Biochemist: The target is an RNA polymerase sigma subunit from Mycobacteriaceae, possibly just one domain of it. The binder is a 63-residue minibinder with two helices.
Target sequence: MPDIVFWVLSDAQLLASYVGGDGSAFEELFRRHHRRLYRVACTLSVNAQDAEDALQEAMISACRGASRFRHDASVLTWLTRILINACTERMRKSLKAQTADIADLADADLDTGGLSGEQDTAVVISRALQRLPVGQRAAVFLVDMHGYSVSQAAAMLGVAEGTIKSRCARGRLSLAAALGYLCPAREV
Starting binder sequence: DDEEFERGLSMLAFYYFQVYQQLKFLEDDDGDEDEEAKEEKEDMKEELKMLKKMMIEAIRENR

Predicted complex (target, then binder):
Amino acid sequence: MPDIVFWVLSDAQLLASYVGGDGSAFEELFRRHHRRLYRVACTLSVNAQDAEDALQEAMISACRGASRFRHDASVLTWLTRILINACTERMRKSLKAQTADIADLADADLDTGGLSGEQDTAVVISRALQRLPVGQRAAVFLVDMHGYSVSQAAAMLGVAEGTIKSRCARGRLSLAAALGYLCPAREV
Amino acid sequence: DDEEFERGLSMLAFYYFQVYQQLKFLEDDDGDEDEEAKEEKEDMKEELKMLKKMMIEAIRENR
Repeated sequence: MPDIVFWVLSDAQLLASYVGGDGSAFEELFRRHHRRLYRVACTLSVNAQDAEDALQEAMISACRGASRFRHDASVLTWLTRILINACTERMRKSLKAQTADIADLADADLDTGGLSGEQDTAVVISRALQRLPVGQRAAVFLVDMHGYSVSQAAAMLGVAEGTIKSRCARGRLSLAAALGYLCPAREV
Repeated sequence: DDEEFERGLSMLAFYYFQVYQQLKFLEDDDGDEDEEAKEEKEDMKEELKMLKKMMIEAIRENR
């Protein structure tokens, strides 16, 4: 099996092998990064099924675009950009086709009576993240969680640096407001 | 300051969410429940508790 050779190849070498006709090389590239890419998709999708669909769409797009990869960024960065764009496009289409269902669920399920345990905290945090417009969520995610610079995030999302700065600022404020619920500090 | 508080809080929230999703994945993929898998799940649960405390403390300190 050529699997042993694939284990030692860099991401760029795997992508080049795929472009050269070895379909198994992309399978290894995807397998190597699948868990990380899946976590990105879950963060930027409304549910697990949508995250799976976005990941599948992104991988198809990556396969089709592999010969056009310009190597001015890492392969992982390139794959992540394709995935984020797929997630963002799916969210935009979902909001157009679907109206208030997701928003009603998020608002209706927020418990003001005080959640208990780790499951309750996870619900609050998940709802706060999902209430962010997907563009804000992606910008804050790239900059604050993954540590990309504003310039890098702008390139990944295909927007101006000023757009990343404003999205991060607005997204951070919205999260701080929503997460204040974890600590009811309106004590005298 | 406010910007550092806001950035730190968002980082903690995303990290909490990622650990929580990973824990759910391990709990749903239960075919083999050995002692190492149980310990890993307990470590993640403790990490979630610590992250929650960190977020709450950050909120309190900013007020």
How does the starting design sit?

Structural biologist: Every conclusion here about structure or binding comes from computer prediction, not from measurement. In the model, helix 1 supplies most of the interface. Its F14 and F17 sit among the target's T43, L129 and neighboring residues, with F14 also reaching V140, F141 and M145. Q18 hydrogen-bonds to the target's T43 and rests against its R39, while S10 hydrogen-bonds to its D144. From helix 2, M55, I56 and I59 cover the target's L182 and C183 region.

Biochemist: The first step makes two replacements in helix 1, A13F and Y15I. One side chain grows and the other loses its aromatic ring. What happens?

Structural biologist: The variant underperforms the starting design in silico by a wide margin, so the start remains the current lead. A13 had only grazed the target's I125, L129 and L179, and Y15 had touched its M145. With both replacements, the model finds no dependable docked arrangement. Phenylalanine may be too bulky for position 13, but the pair can't be separated.

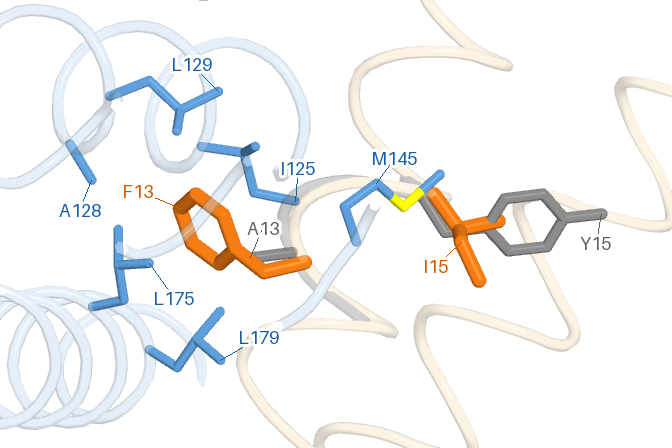
A13F and Y15I near the target's I125, L129, M145 and L179, with old side chains gray, new ones orange and target residues blue. Only one of the repeated predictions is pictured each time, with dashes for its possible hydrogen bonds; the text follows the consensus of the predictions, so the two can differ.

Biochemist: Next come F14L and Q18D, one helical turn apart. How do they fare?

Structural biologist: Together they outperform the current lead in silico, and both carry forward. L14 gives up F14's contacts with the target's T43 and R137, keeps L129, V140, F141 and M145, and adds D144. D18 loses the hydrogen bond to T43 but forms a salt bridge with the target's R39. That pairing of opposite charges probably helps, though L14 may share the credit.

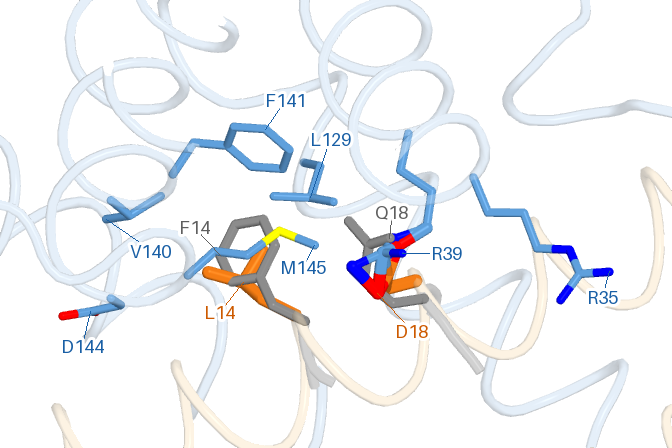
F14L and Q18D beside the target's R39, L129, V140, F141, D144 and M145.

Biochemist: Then A13S in helix 1 and M44A in helix 2. Does either matter?

Structural biologist: In silico the pair performs level with the current lead, which stays. S13 still rests against the target's I125, as A13 did, and residue 44 has no lasting target contact before or after. Serine is nearly as small as alanine, which may be why the site accepts it.

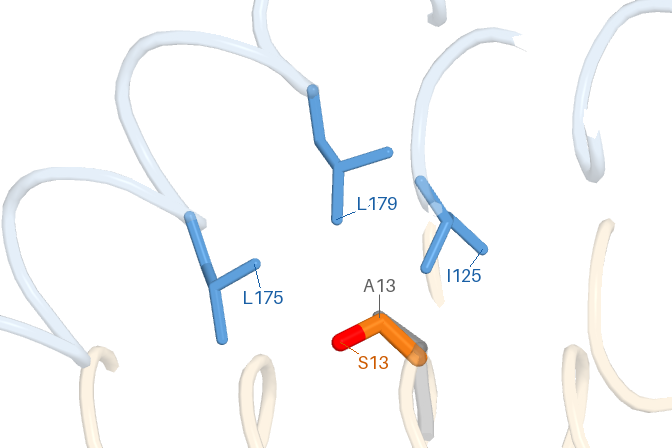
A13S near the target's I125, L175 and L179.

Biochemist: Y20H trades one ring for a smaller one late in helix 1, while E40P puts a proline in helix 2. The result?

Structural biologist: No real change in silico, and the current lead holds. Y20 had touched the target's Q119 and A122; H20 keeps only A122. E40 had merely brushed the target's R35, and P40 loses even that. Position 20 may need little more than its contact with A122.

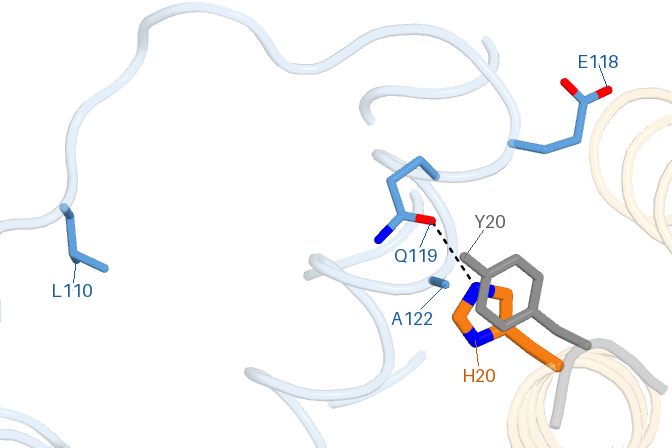
Y20H near the target's L110, E118, Q119 and A122.

Biochemist: What about E40W and M55I, both in helix 2?

Structural biologist: This pair underperforms the current lead in silico, so neither is kept. W40 only skims the target's R35, much as E40 did. M55 had sat against the target's L182, whereas I55 makes just slight contact with L182 and I125. Isoleucine's shorter reach is a plausible cause, but tryptophan's part is unresolved.

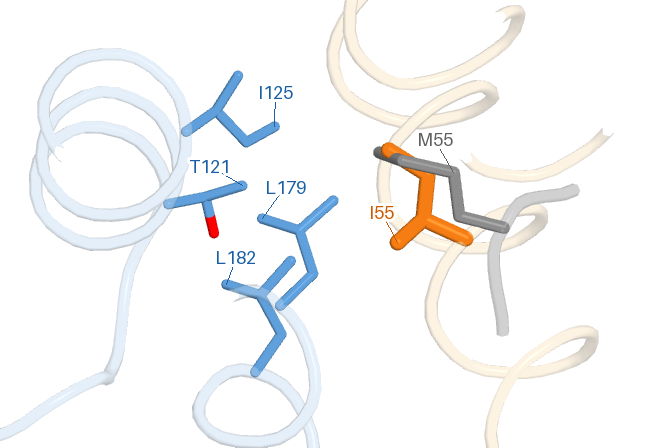
M55I near the target's T121, I125, L179 and L182.

Biochemist: Back in helix 1, R7N removes a positive charge and A13L enlarges a small side chain. Where does that lead?

Structural biologist: To a variant that falls far short of the current lead in silico; the lead is unchanged. R7 had lain along the target's R172 despite their like charges, and A13 had touched its I125. Neither contact can be read afterward, because the predicted docking becomes unreliable. Leucine's extra bulk at 13 is one possible reason, with R7N equally open to blame.

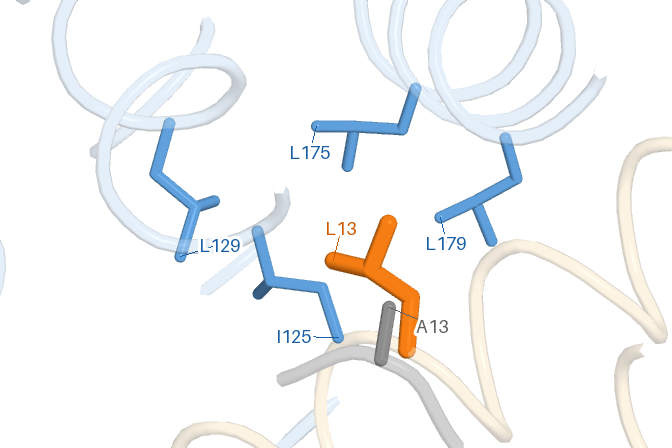
A13L near the target's I125, L129, L175 and L179.

Biochemist: The following step replaces two residues already altered once: L14M and D18Q. How does it compare?

Structural biologist: It underperforms the current lead in silico, and L14 and D18 stay. M14 keeps the target's L129, V140, F141 and M145 but drops D144. Q18 still touches M145, yet loses both contact and salt bridge with R39. Glutamine's lack of charge likely costs something here, though M14 could contribute.

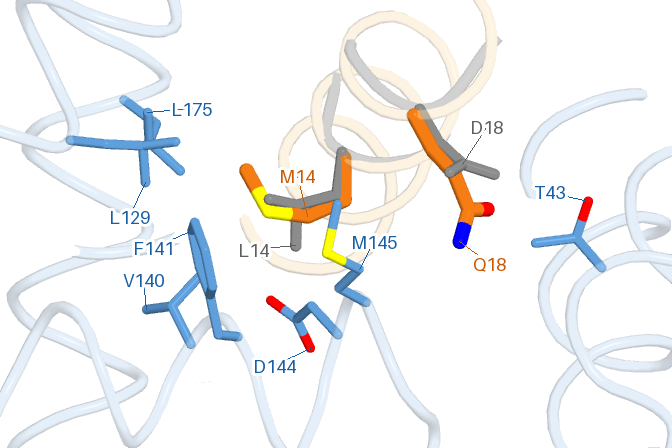
L14M and D18Q near the target's T43, L129, V140, F141, D144 and M145.

Biochemist: K49N and K52E both remove positive charge from helix 2. Does the prediction respond?

Structural biologist: Hardly: in silico the variant matches the current lead, which remains. K49 had rested on the target's E118, and N49 only grazes it. K52's side chain had hydrogen-bonded to the backbone of G117 and touched L182; E52 instead hydrogen-bonds to T121. One polar contact seems to stand in for another.

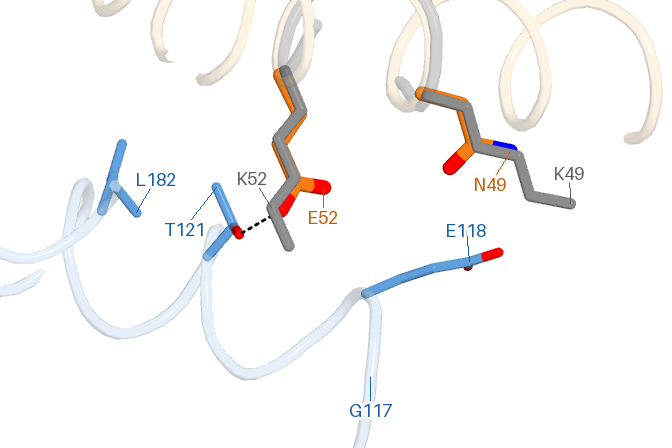
K49N and K52E near the target's G117, E118, T121 and L182.

Biochemist: At the start of helix 1, E6Y and M11R come together. One adds a ring, the other a positive charge. And the outcome?

Structural biologist: The pair outperforms the current lead in silico, and both replacements carry forward. E6 had touched the target's L173; Y6 spreads over R172, L173 and A176. M11 had lain against the acidic D144, and R11 keeps that contact while its side chain hydrogen-bonds to D144's backbone. Arginine's charge presumably suits an acidic neighbor, but the two effects aren't separated.

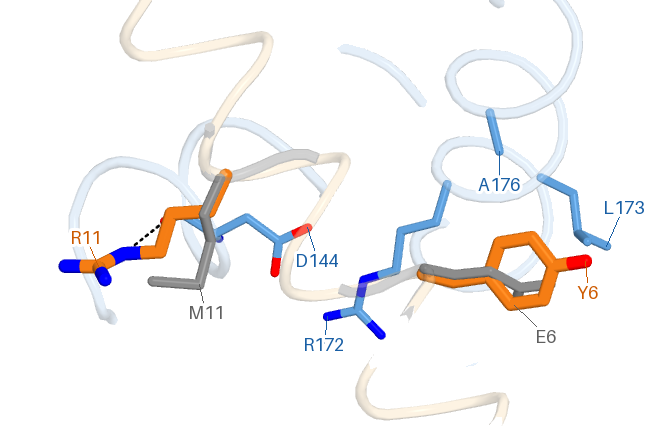
E6Y and M11R near the target's D144, R172, L173 and A176.

Biochemist: Then L26Y near the end of helix 1, with E40L in helix 2. Any effect?

Structural biologist: None worth acting on; in silico it performs on a par with the current lead, which stays. L26 had touched the target's R35, and Y26 has no lasting contact. Residue 40 makes none either way. The contact at 26 may simply be dispensable.

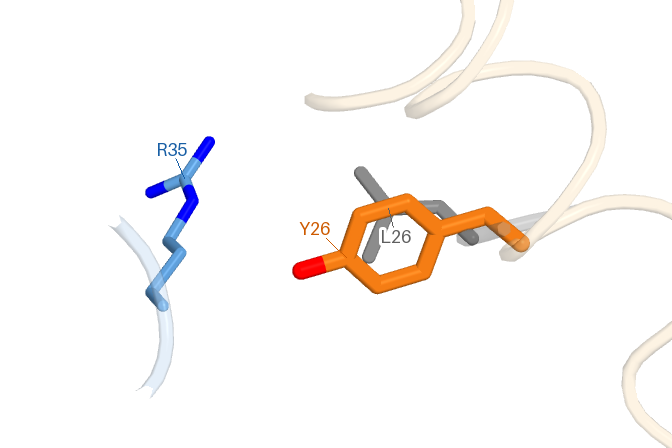
L26Y near the target's R35.

Biochemist: L14Y puts an aromatic ring in helix 1, and I59V trims a side chain in helix 2. What follows?

Structural biologist: The variant underperforms the current lead in silico, and heavily, so the lead stands. Y14 actually gains contacts: T43, F141 and a side-chain hydrogen bond to the backbone of R137, besides L129, V140 and M145. V59, however, keeps only C183, where I59 had also covered L179 and L182. Valine's smaller size may account for that loss, but the contacts don't explain so large a drop.

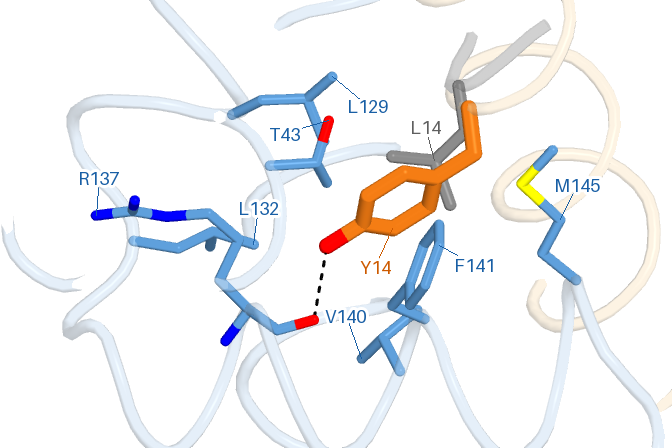
L14Y near the target's T43, L129, R137, V140, F141 and M145.

Biochemist: Now F17A in helix 1 and L48F in helix 2. One ring goes and another arrives. How does that balance?

Structural biologist: Poorly: the pair underperforms in silico, and the current lead is kept. F17 had filled a space among the target's T43, I125, S126 and L129, while A17 only brushes I125. F48 touches E118, just as L48 did. The whole binder also shifts, perhaps because alanine is too small to hold helix 1 there.

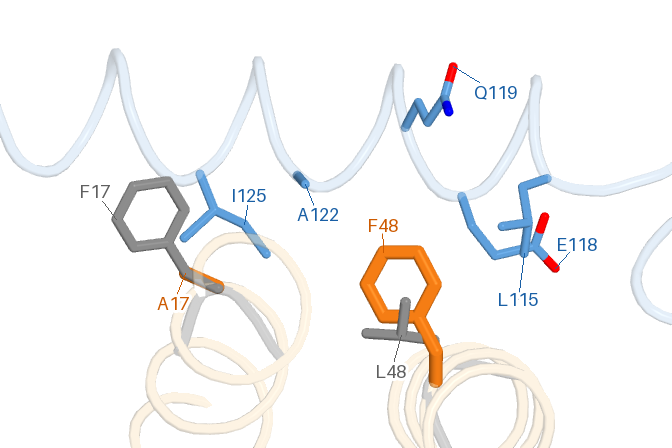
F17A and L48F near the target's L115, E118, Q119, A122 and I125.

Biochemist: Q21G and F25D fall in the second half of helix 1. Glycine can loosen a helix, and aspartate replaces a large ring. Does the design tolerate them?

Structural biologist: It does more than that: the pair outperforms the current lead in silico, and both are carried forward. F25 had lain against the target's H34, R35 and Y38. D25 keeps R35, adds a backbone hydrogen bond to it, and forms a salt bridge with R39. D18 gives up its own salt bridge with R39. A negative charge probably suits this arginine-rich patch; residue 21 makes only marginal contact before and after.

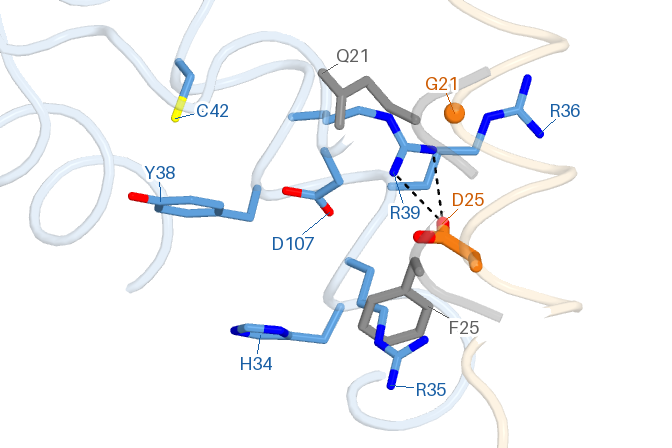
Q21G and F25D near the target's H34, R35, R36, Y38, R39 and C42.

Biochemist: Next are Y20R and K24H, also in helix 1. Could an arginine find a partner?

Structural biologist: It finds one, yet the variant underperforms the current lead in silico by a large margin and is dropped. R20 forms a salt bridge with the target's D120 and keeps Y20's contact with A122. Residue 24 touches nothing lasting either way. Elsewhere, D25's backbone hydrogen bond and D29's salt bridge, both to the target's R35, disappear. Those losses may contribute, but the contacts don't fully account for the fall.

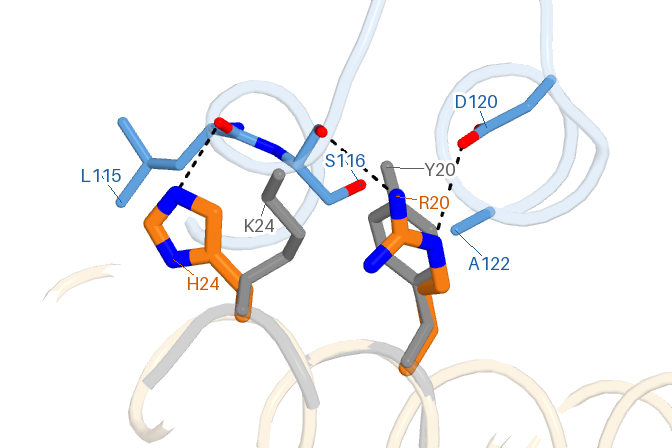
Y20R and K24H near the target's L115, S116, D120 and A122.

Biochemist: Y6M swaps the ring at position 6 for a flexible chain, alongside K49H in helix 2. Is the ring essential?

Structural biologist: Apparently not. In silico the variant equals the current lead, which stays. M6 touches the same target residues as Y6, namely R172, L173 and A176, and residue 49 has no steady contact in either design. Two large, uncharged side chains seem interchangeable here.

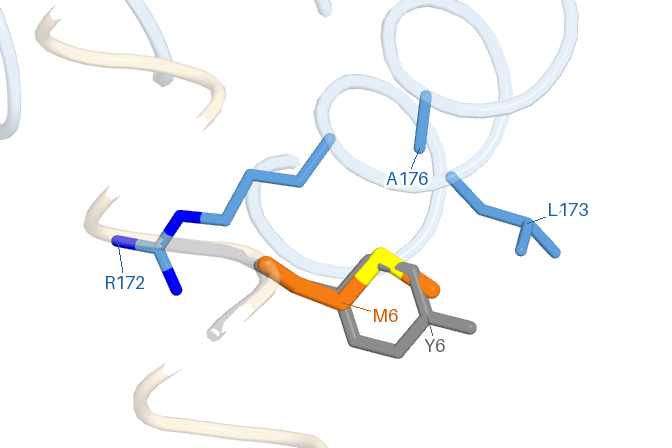
Y6M near the target's R172, L173 and A176.

Biochemist: A13R and D25N come as a pair. One adds charge and length, the other removes charge. The verdict?

Structural biologist: The variant underperforms the current lead in silico by far, so A13 and D25 remain. A13 had touched the target's I125, and D25 had held R35 and R39. No trustworthy docked arrangement emerges afterward. Arginine's size at 13 and the lost charge at 25 are both plausible causes.

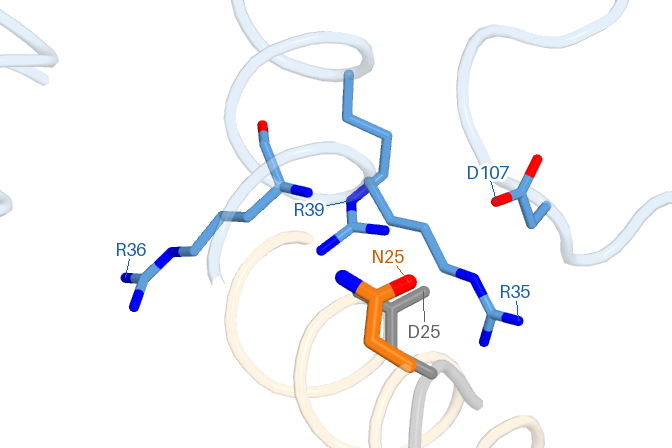
D25N near the target's R35, R36, R39 and D107.

Biochemist: G21A and Q22A leave two adjacent alanines in helix 1. What changes?

Structural biologist: Little: it keeps pace with the current lead in silico without passing it, so the lead stays. A21 rests on the target's R39, which G21 had barely met. Q22 had hydrogen-bonded to R36, whereas A22 only skims R39. The small gain at 21 may offset the loss at 22.

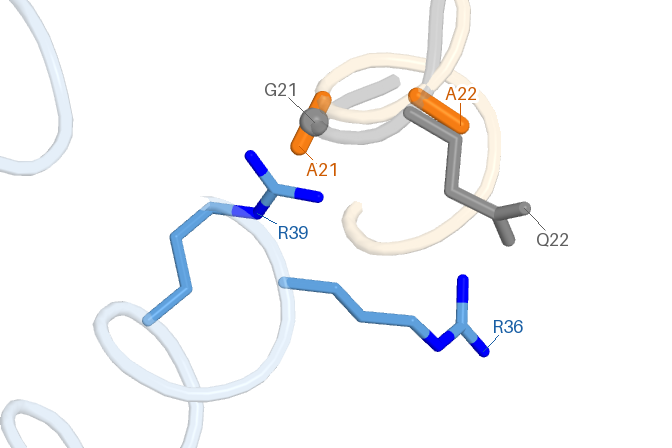
G21A and Q22A near the target's R36 and R39.

Biochemist: And R7L with S10K, near the start of helix 1?

Structural biologist: That variant lands far below the current lead in silico, and the lead is retained. R7 had lain along the target's R172; S10 had touched R172 and hydrogen-bonded to D144. The model again gives no reliable docking. K10 would bring a positive charge toward R172, which may hurt, but R7L isn't excluded.

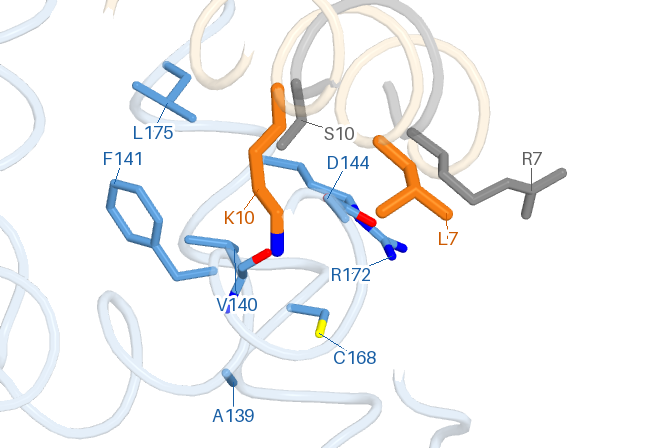
R7L and S10K near the target's V140, F141, D144, R172 and L175.

Biochemist: So which design finishes as the best?

Structural biologist: The one carrying E6Y, M11R, F14L, Q18D, Q21G and F25D. It outperforms the starting design in silico by a wide margin, with a confidently predicted interface. D18 now pairs with the target's R36, and D25 with its R39.
Final binder sequence: DDEEFYRGLSRLALYYFDVYGQLKDLEDDDGDEDEEAKEEKEDMKEELKMLKKMMIEAIRENR

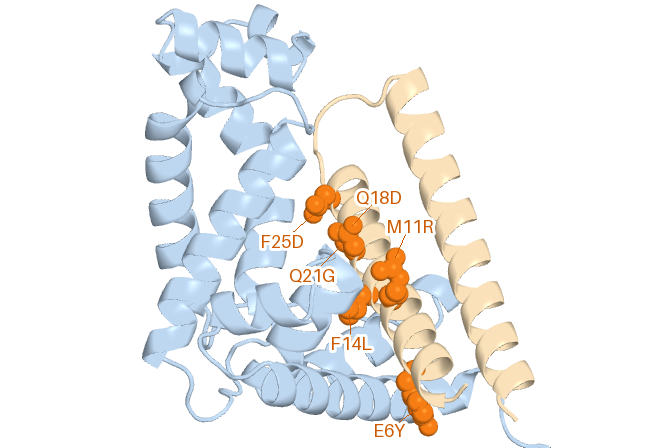
The whole final complex, with the target pale blue, the binder pale orange and the side chains that differ from the start as orange spheres.

Biochemist: What, then, does this target want from a binder?

Structural biologist: The predictions favor a helix 1 with a greasy center and charges matched at its edges. Position 14 favors leucine over phenylalanine, methionine or tyrosine against the target's L129, V140 and M145, though each comparison included a second replacement. Position 17 favors phenylalanine; alanine leaves too little contact. Position 13 should stay small: serine is tolerated, while phenylalanine, leucine and arginine each appeared in a pair that lost its docking.

Near the target's R35, R36 and R39, aspartate is favored at 18 and 25. Near D144, arginine at 11 and serine at 10 look suitable. Position 6 accepts tyrosine or methionine, and R7 is best left alone, although its replacements were never tested singly.

On helix 2, M55 and I59 cover the target's L179 and L182, and their shorter replacements came with weaker predictions. Positions 44, 49 and 52 look forgiving, as do 21 and 22 to alanine. Avoid bulk at 13, arginine at 20, and loss of negative charge facing the arginines. Because the replacements came in pairs, these are leanings to test one at a time.